Editing a nanobody against the Aerococcus glycine cleavage H-protein

The target is the glycine cleavage H-protein from Aerococcus: MEKVYTDNGLWLTQTADKQVIIGLSKAGQEEFGDISFINYLVDQDLVAGEAFVSIEAEKAVTDILAPLSGKLVGKNEKAEGTPTDLNSDKDNLNWLVAVEPSSAFDPTTFKPEETK

The starting nanobody, numbered sequentially along its chain, is: QVQLVESGGGSVQAGGSLRLSCAASGKIGSMDSLGWFRQAPGKEREGVAALRVGSGSTYYADSVKGRFTVSLDNAKNTVYLQMNSLKPEDTALYYCAAVKQKGVDPLNPEWYDYWGQGTQVTVSA

Folding the sequences together gives this model.
Amino acid sequence: MEKVYTDNGLWLTQTADKQVIIGLSKAGQEEFGDISFINYLVDQDLVAGEAFVSIEAEKAVTDILAPLSGKLVGKNEKAEGTPTDLNSDKDNLNWLVAVEPSSAFDPTTFKPEETK
Amino acid sequence: QVQLVESGGGSVQAGGSLRLSCAASGKIGSMDSLGWFRQAPGKEREGVAALRVGSGSTYYADSVKGRFTVSLDNAKNTVYLQMNSLKPEDTALYYCAAVKQKGVDPLNPEWYDYWGQGTQVTVSA
């Protein structure tokens, strides 16, 4: 599935098993700069509009709001040890969470391309 | 930490069947996902079939649903791909792959860490 985007610097894609992977988009990377620390604020669930992760970066410390609700099925634990992975252009490095969405994922509610 | 070796490829006429095997050198049961991928000449590598080890759930590309079956024999440390009703479009180099990390897209090759060398499948009209 092609990626869709939020205004707050995230990409989303749906997996073959209908999970949604959420990661840090190029726009988000440029907004924050070099990332030095990531702290997950949730363990079990994402709630749309509530913060799920805190990023310490060159330009700011930012709590990022969840773009959808669902059950958390994965966190990028490697990035907790190596936060610079989040500045990579590779999806398998810059991802943040994998989610089982609480309702069917509708990519049309997100942007088909990044904007700043 | 895991080595994967595919076998069972070959040439077959359309409508035929092949069974691919992927023998592993490390504990394949400790992986999150196991998958079969293929690459035809001039095309990018694409997901064919995958299995989540913990749940046993299987996932298939739309182009192979109902024709291909992925399975795991944990005792033999081997992953299989049964390919039935083969078509010329199935001609490709087939790879076995594995990944330990949770939260992966099981049919997306970018998420997989361990790869075999590939085995050729050729389907003639």
């Amino acid at each position: 599935m092609e990626k869709v985007y939020t205004d707050n610097g995230l990409w989303l894609t749906q997996t073959a098993d209908k999970q949604v992977i959420i990661g840090l988009s190029k726009a988000g990377q440029e907004e924050f700069g070099d990332i030095s620390f990531i702290n997950y604020l949730v363990d079990q669930d994402l709630v749309a509009g509530e913060a799920f992760v805190s990023i310490e970066a060159e330009k700011a410390v930012t709590d990022i709001l969840a773009p959808l609700s669902g059950k958390l099925v994965g966190k990028n634990e490697k990035a907790e040890g190596t936060p610079t992975d989040l500045n990579s252009d590779k999806d398998n490095l810059n991802w943040l969470v994998a989610v089982e969405p609480s309702s069917a994922f509708d990519p049309t509610t997100f942007k088909p391309e990044e904007t700043k | 930490q895991v080595q994967l070796v595919e076998s069972g490829g070959g040439s077959v006429q359309a409508g035929g069947s092949l069974r691919l095997s992927c023998a592993a050198s490390g504990k394949i049961g400790s992986m999150d996902s196991l998958g079969w991928f293929r690459q035809a000449p001039g095309k990018e590598r694409e997901g064919v079939a995958a299995l989540r080890v913990g749940s046993g759930s299987t996932y298939y590309a739309d182009s192979v649903k109902g024709r291909f079956t992925v399975s795991l024999d944990n005792a033999k440390n081997t992953v299989y791909l049964q390919m039935n009703s083969l078509k010329p479009e199935d001609t490709a180099l087939y790879y076995c792959a594995a990944v330990k990390q949770k939260g992966v897209d099981p049919l997306n090759p970018e998420w997989y860490d361990y790869w075999g060398q590939g085995t050729q499948v050729t389907v003639s009209a």

Every structure and outcome here comes from computation, and none has been checked by experiment.

Would swapping the starting nanobody for a design with V104→P, in its CDR3 loop, improve predicted binding? No, it is a setback. Neither version can be placed reliably on the target, so there are no contacts to explain the difference. The starting nanobody remains the running best.

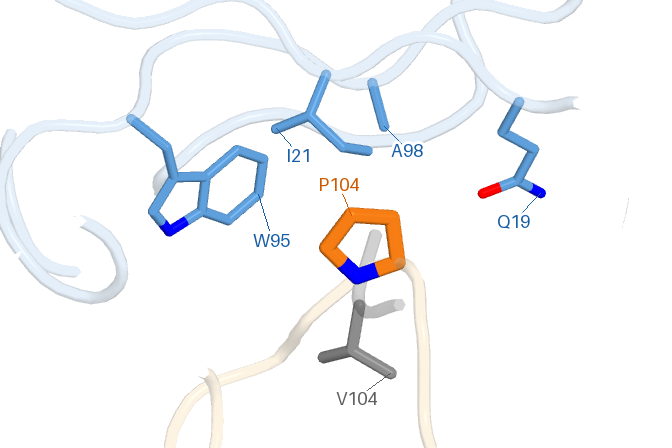
Binder edit V104→P, with the old side chain in gray, the new one in orange, and target residues Q19, I21, W95 and A98 in blue. Dashes in these pictures mark polar contacts in a single prediction; the text follows the consensus of the predictions, so the two can differ.

Put plainly, do R52→S in CDR2 and D105→H in CDR3 help or harm predicted binding? They harm it. The binder gives up a positive and a negative charge, but its position is uncertain before and after, and neither edit can be blamed individually. Both are dropped.

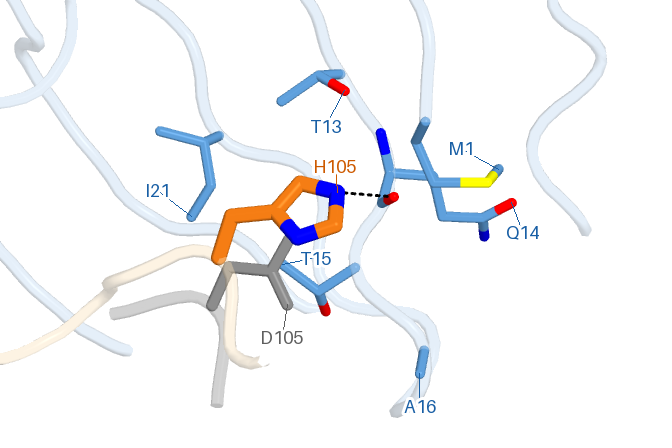
Binder edit D105→H, with target residues including T13, T15, A16 and I21.

Could you say whether E110→Y with W111→L, both in CDR3, is expected to favor binding? No, the pair is unfavorable. An acid becomes an aromatic residue while its neighbor loses a broad ring system. With no dependable model of either complex, the cause stays open, and the running best stands.

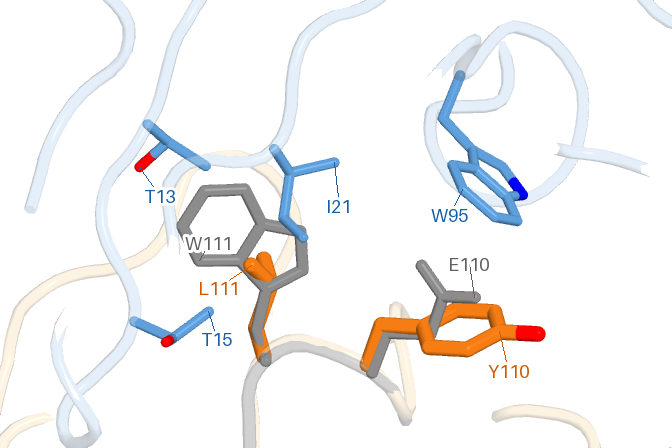
Binder edits E110→Y and W111→L, with the old binder superimposed on the new pose beside target T13, T15, I21 and W95.

Does the design with P106→K in CDR3 retain less predicted affinity than the running best? Yes, it retains less. A flexible, positively charged lysine replaces the rigid proline, and the binder still finds no clear place on the target. Simply removing this proline is evidently not enough, and the edit is set aside.

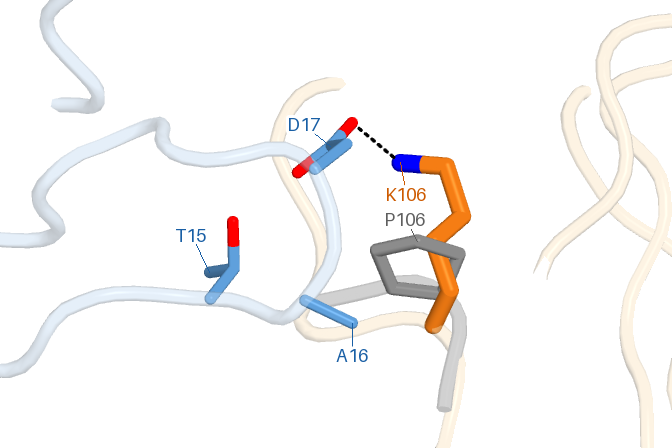
Binder edit P106→K, with target residues T15, A16 and D17.

Should a design with Y59→F in CDR2 and P106→E in CDR3 be expected to bind worse than the running best? No, it is predicted to bind far better, and it becomes the running best. Where the placement was uncertain, there is now a defined interface. Binder F59 rests against A16 and D17 in a target loop. Binder E106 hydrogen-bonds to the backbone of those residues and lies against D17, although both carry a negative charge. Glutamate can accept hydrogen bonds through its side chain, unlike proline or lysine, which may contribute, but this comparison cannot divide the credit between the edits.

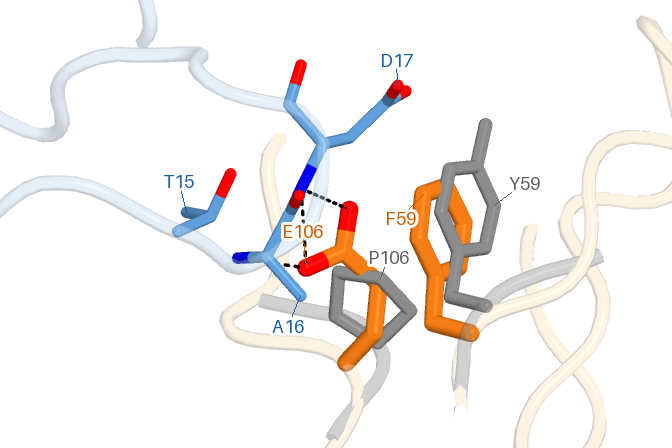
Binder edits Y59→F and P106→E, with target residues T15, A16 and D17.

Would trading the running best for a design with E106→N and W111→V in CDR3 improve modelled binding? No, it is a large setback, and neither edit is kept. In the running best, binder E106 holds the backbone of target A16 and D17, while binder W111 nestles against target I21, D91, N92 and W95. After the edits, the binder has no reliable placement. Valine probably cannot cover the surface that tryptophan does, though the shorter side chain at 106 could also be responsible.

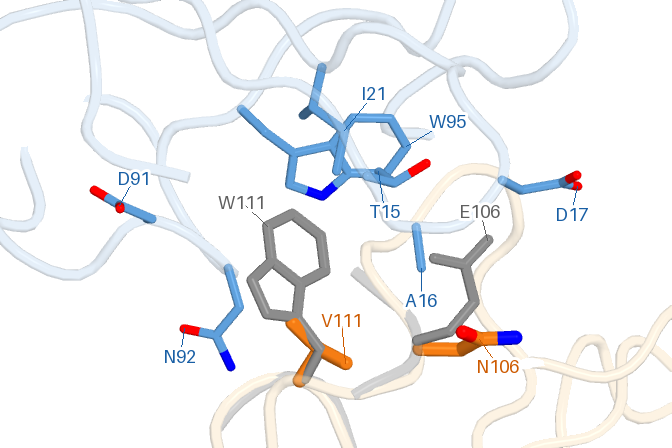
Binder edits E106→N and W111→V, superimposed on the earlier pose with target residues including A16, D17, I21, N92 and W95.

Does L107→A in CDR3 help or harm predicted binding? It helps, and it is carried forward. The leucine only grazes target A16, and the alanine makes no lasting contact. Elsewhere, binder Q101 settles against target W95, while binder F59 and E106 stop packing against target D17 and E106 loses its hydrogen bond to the target's A16 backbone. Trimming a greasy side chain that buries little may let CDR3 sit more comfortably.

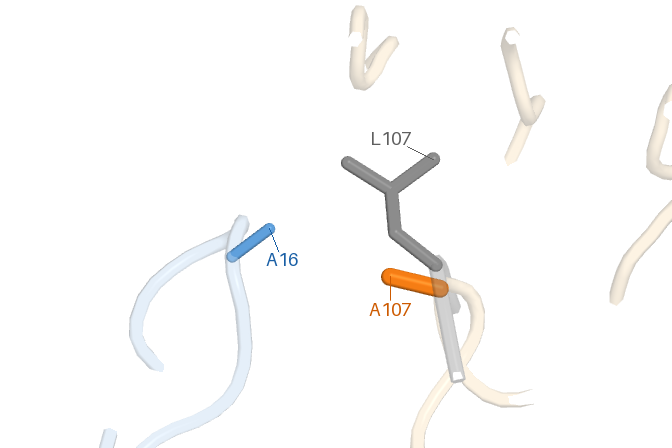
Binder edit L107→A, with target residue A16.

May I ask whether D105→L in CDR3 is a favorable edit for predicted binding? It is neutral, so D105 stays. The aspartate brushes target T15 and I21, whereas the leucine lies against target A16 and D17. Binder K102 also gains a hydrogen bond to target Q19 and contact with target W95 and A98. However, binder F59 leaves target A16, and binder E106 loses both its backbone hydrogen bond and its like-charge encounter with target D17. The gains and losses appear to cancel.

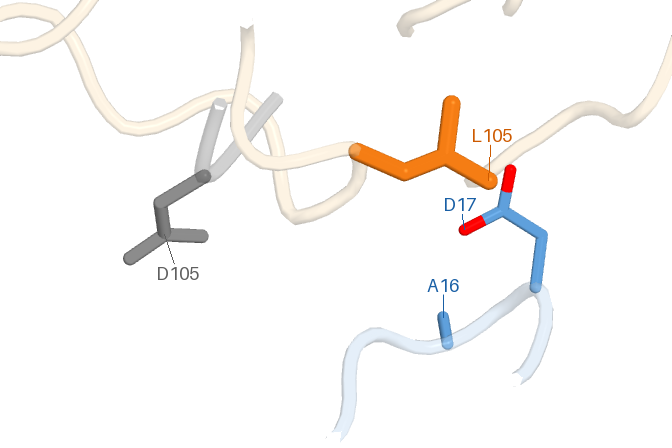
Binder edit D105→L, with the old binder superimposed on the new pose beside target A16 and D17.

Does a design with F59→Y and E106→P, which restores both starting residues, retain less computed affinity than the running best? Yes, it retains less and is not adopted. Binder Y59 touches target A16 just as phenylalanine does. Binder P106 rests on target D17 without glutamate's hydrogen bond to that residue's backbone, and binder D105 gains contact with target T15. The contacts point toward position 106, though the edits are not separated here.

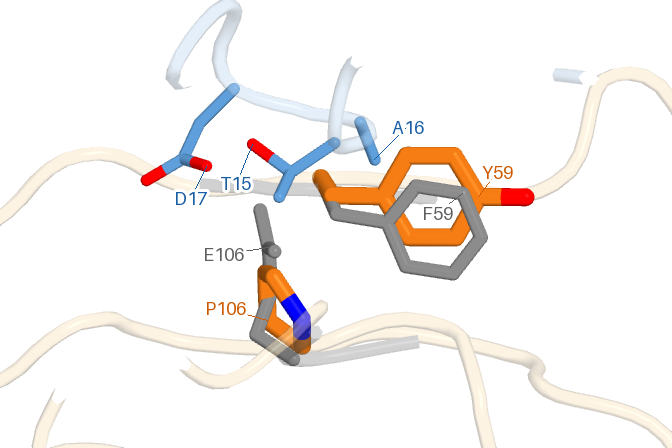
Binder edits F59→Y and E106→P, with target residues T15, A16 and D17.

Is the design with E106→P alone expected to bind worse than the running best? Yes, far worse, so E106 stays. Again proline trades the hydrogen bond to the target's D17 backbone for simple packing, and binder D105 meets target T15. Relief from the neighboring negative charges does not compensate, perhaps because proline also constrains CDR3. Since the loss is smaller when binder Y59 is restored too, phenylalanine at 59 has no demonstrated advantage of its own.

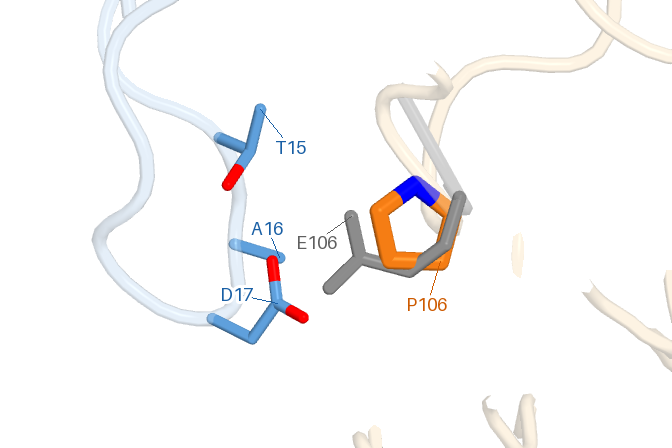
Binder edit E106→P, with target residues T15, A16 and D17.

Would adopting S57→K in CDR2 improve predicted binding over the running best? No, it is a step back. The serine scarcely reaches target D17. The lysine lies against it, but forms no salt bridge despite the opposite charges, and binder R52 loses its hydrogen bond to target Q19. Another long, positive side chain may disturb the arginine already paired with target D17. Serine is retained.

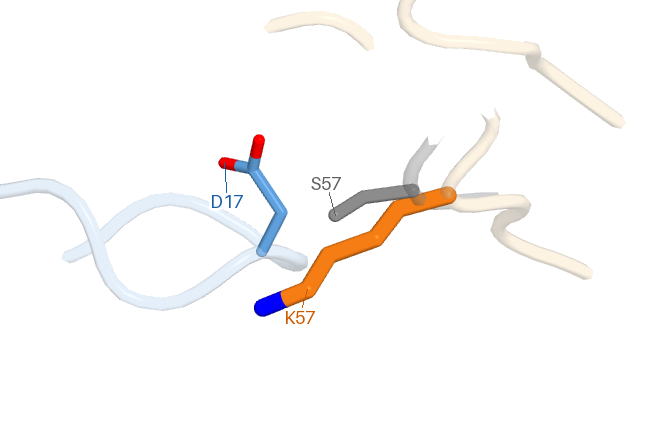
Binder edit S57→K, with target residue D17.

In plain terms, do R52→Y and F59→T in CDR2 help or harm modelled binding? They harm it and are discarded. Binder R52 forms a salt bridge with target D17 and a hydrogen bond with target Q19, whereas tyrosine merely leans on target A16 and D17. Binder T59 keeps the contact with target A16. New hydrogen bonds join binder S55 to target D17 and the binder's G103 backbone to target Q19, and binder E110 meets target K90, but binder E106 parts from target D17. Losing arginine's charge pairing is a plausible cause, though it is not isolated.

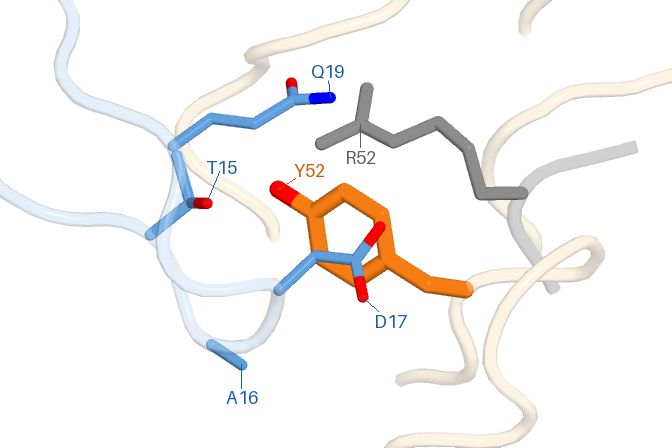
Binder edit R52→Y, with target residues T15, A16, D17 and Q19.

Could you tell me whether R52→Q in CDR2 with E110→I in CDR3 is predicted to favor binding? No, it is strongly unfavorable, and the running best is unchanged. Beforehand, binder R52 engages target D17 and Q19, and the backbone of binder E110 hydrogen-bonds to target N92. Afterward, no trustworthy arrangement emerges. Glutamine cannot form a salt bridge, while a backbone bond could in principle survive substitution, so suspicion falls on position 52 without clearing 110.

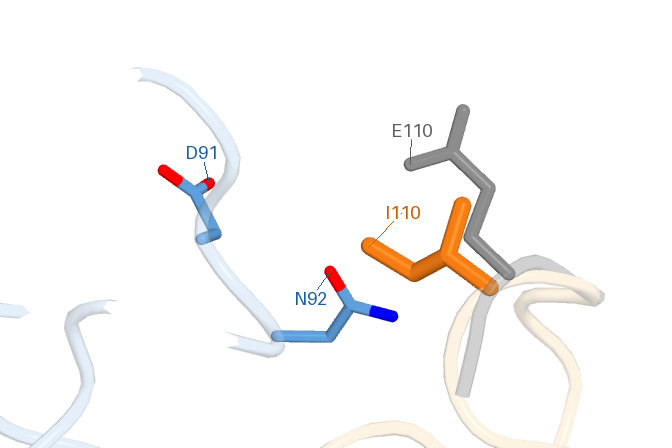
Binder edit E110→I, superimposed on the earlier pose with target D91 and N92.

Does the design with K102→S in CDR3 hold less predicted affinity than the running best? No, it holds far more and takes over as the running best. The lysine only skims target V73, G74 and W95. The serine hydrogen-bonds to the backbone of K75 in a target strand, and binder W111 gains contact with target W11. A compact, uncharged residue may fit against this strand more easily than a long one that brings positive charge near a target lysine.

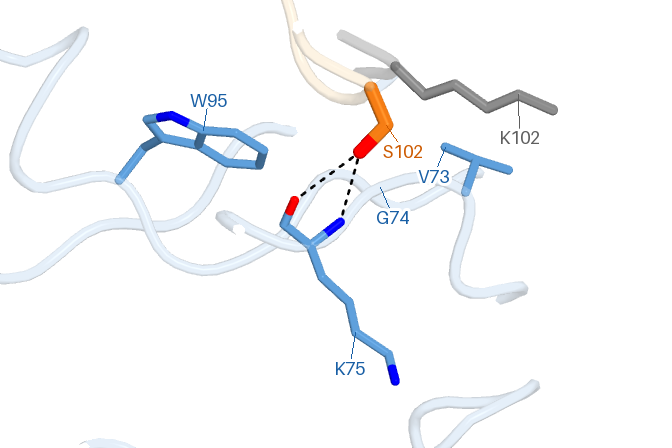
Binder edit K102→S, with target residues V73, G74, K75 and W95.

In deciding what to keep, should we expect F59→D in CDR2 with D105→A in CDR3 to bind worse than the running best? Yes, the prediction is far worse, so neither is kept. Before the edits, binder F59 covers target A16 and binder D105 lightly touches target T15 and I21. After them, the binder's position becomes uncertain. An acid in place of a nonpolar ring may be repelled by nearby target D17, although the alanine's share is unknown.

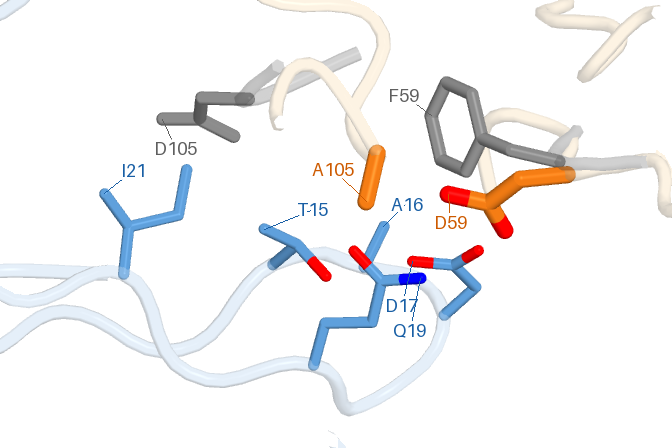
Binder edits F59→D and D105→A, superimposed on the earlier pose with target T15, A16, D17, Q19 and I21.

Would replacing the running best with the A107→Q design improve computed binding? No, it is a sideways move, and alanine stays. Alanine at this CDR3 position has no persistent contact, while glutamine just reaches target A16 and binder E106 gains packing there. Since polar glutamine is tolerated, leucine's earlier drawback may lie in its greasiness or branched shape more than its size.

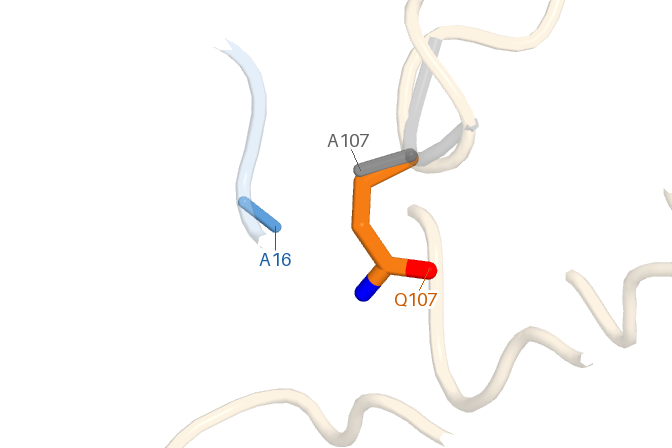
Binder edit A107→Q, with target residue A16.

Does E106→Y in CDR3 help or harm the binder's predicted hold on the target? It helps, and this design becomes the running best. Glutamate hydrogen-bonds to the backbone of target D17 at the price of bringing like charges together. Tyrosine instead lies against target A16 and D17 with no such repulsion. Binder S57 now rests on target D17, binder Q101 bonds to the target's K75 backbone, and binder S102 shifts its bond from that backbone to V73's, while binder W111 loses contact with target W11. Proline is also uncharged yet fares badly, so the aromatic surface or a freer backbone probably matters too.

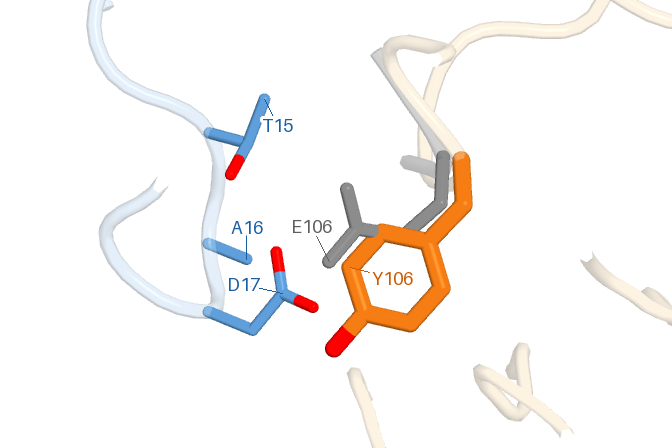
Binder edit E106→Y, with target residues T15, A16 and D17.

Might I ask whether S102→P in CDR3 is favorable for predicted binding? It is neither favorable nor harmful, and serine is kept. Serine's hydrogen bond to the backbone of target V73 disappears, and proline makes only glancing contact with target V73, G74 and W95. This suggests that the earlier gain at binder position 102 owes more to removing lysine than to adding a hydrogen bond.

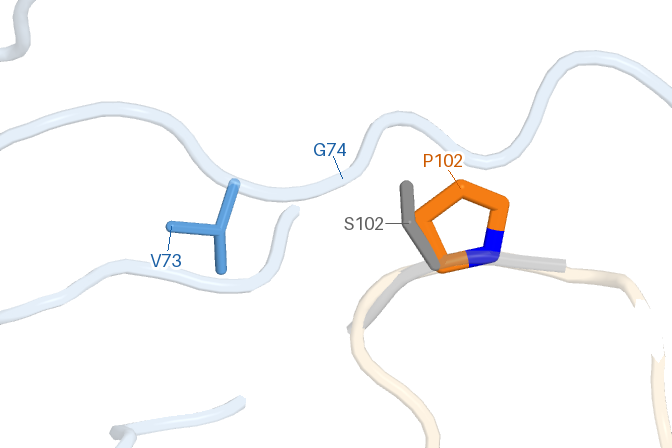
Binder edit S102→P, with target residues V73 and G74.

The best design overall carries Y59→F, K102→S, P106→Y and L107→A. It has a confidently modelled interface and is predicted to bind far better than the starting nanobody. Its sequence is: QVQLVESGGGSVQAGGSLRLSCAASGKIGSMDSLGWFRQAPGKEREGVAALRVGSGSTFYADSVKGRFTVSLDNAKNTVYLQMNSLKPEDTALYYCAAVKQSGVDYANPEWYDYWGQGTQVTVSA

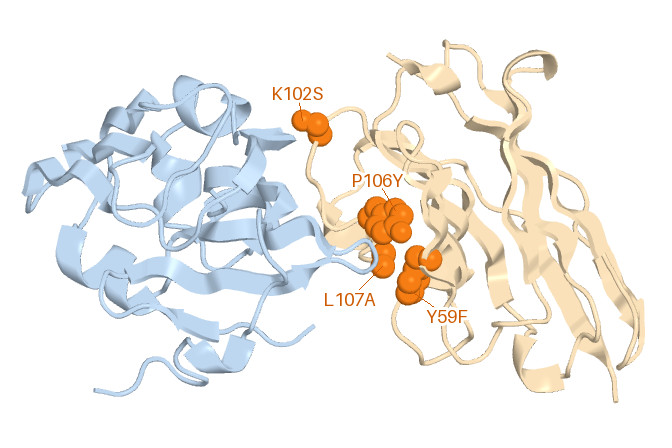
The whole final complex, with the target in pale blue, the binder in pale orange and side chains that differ from the start as orange spheres.

What does this target want from a binder? Around the target's A16 and D17 loop, the predictions favor an uncharged aromatic residue, tyrosine, at binder position 106, with glutamate a workable second. Binder R52 supplies a salt bridge to target D17 and a hydrogen bond to target Q19, supported by a small serine at 57 and a ring at 59. Along the target strand from V73 to K75, they favor a compact serine or proline at binder position 102, beside Q101, which bonds to the target backbone and touches target W95. Binder W111 spans target I21, D91, N92 and W95, while the backbone of binder E110 bonds to target N92. Alanine or glutamine suits binder position 107.

The predictions disfavor lysine at binder positions 57, 102 and 106, proline at 106 and leucine at 107. They also argue against putting an acid at 59 or replacing R52, E110 or W111, although those cautions rest only on paired edits.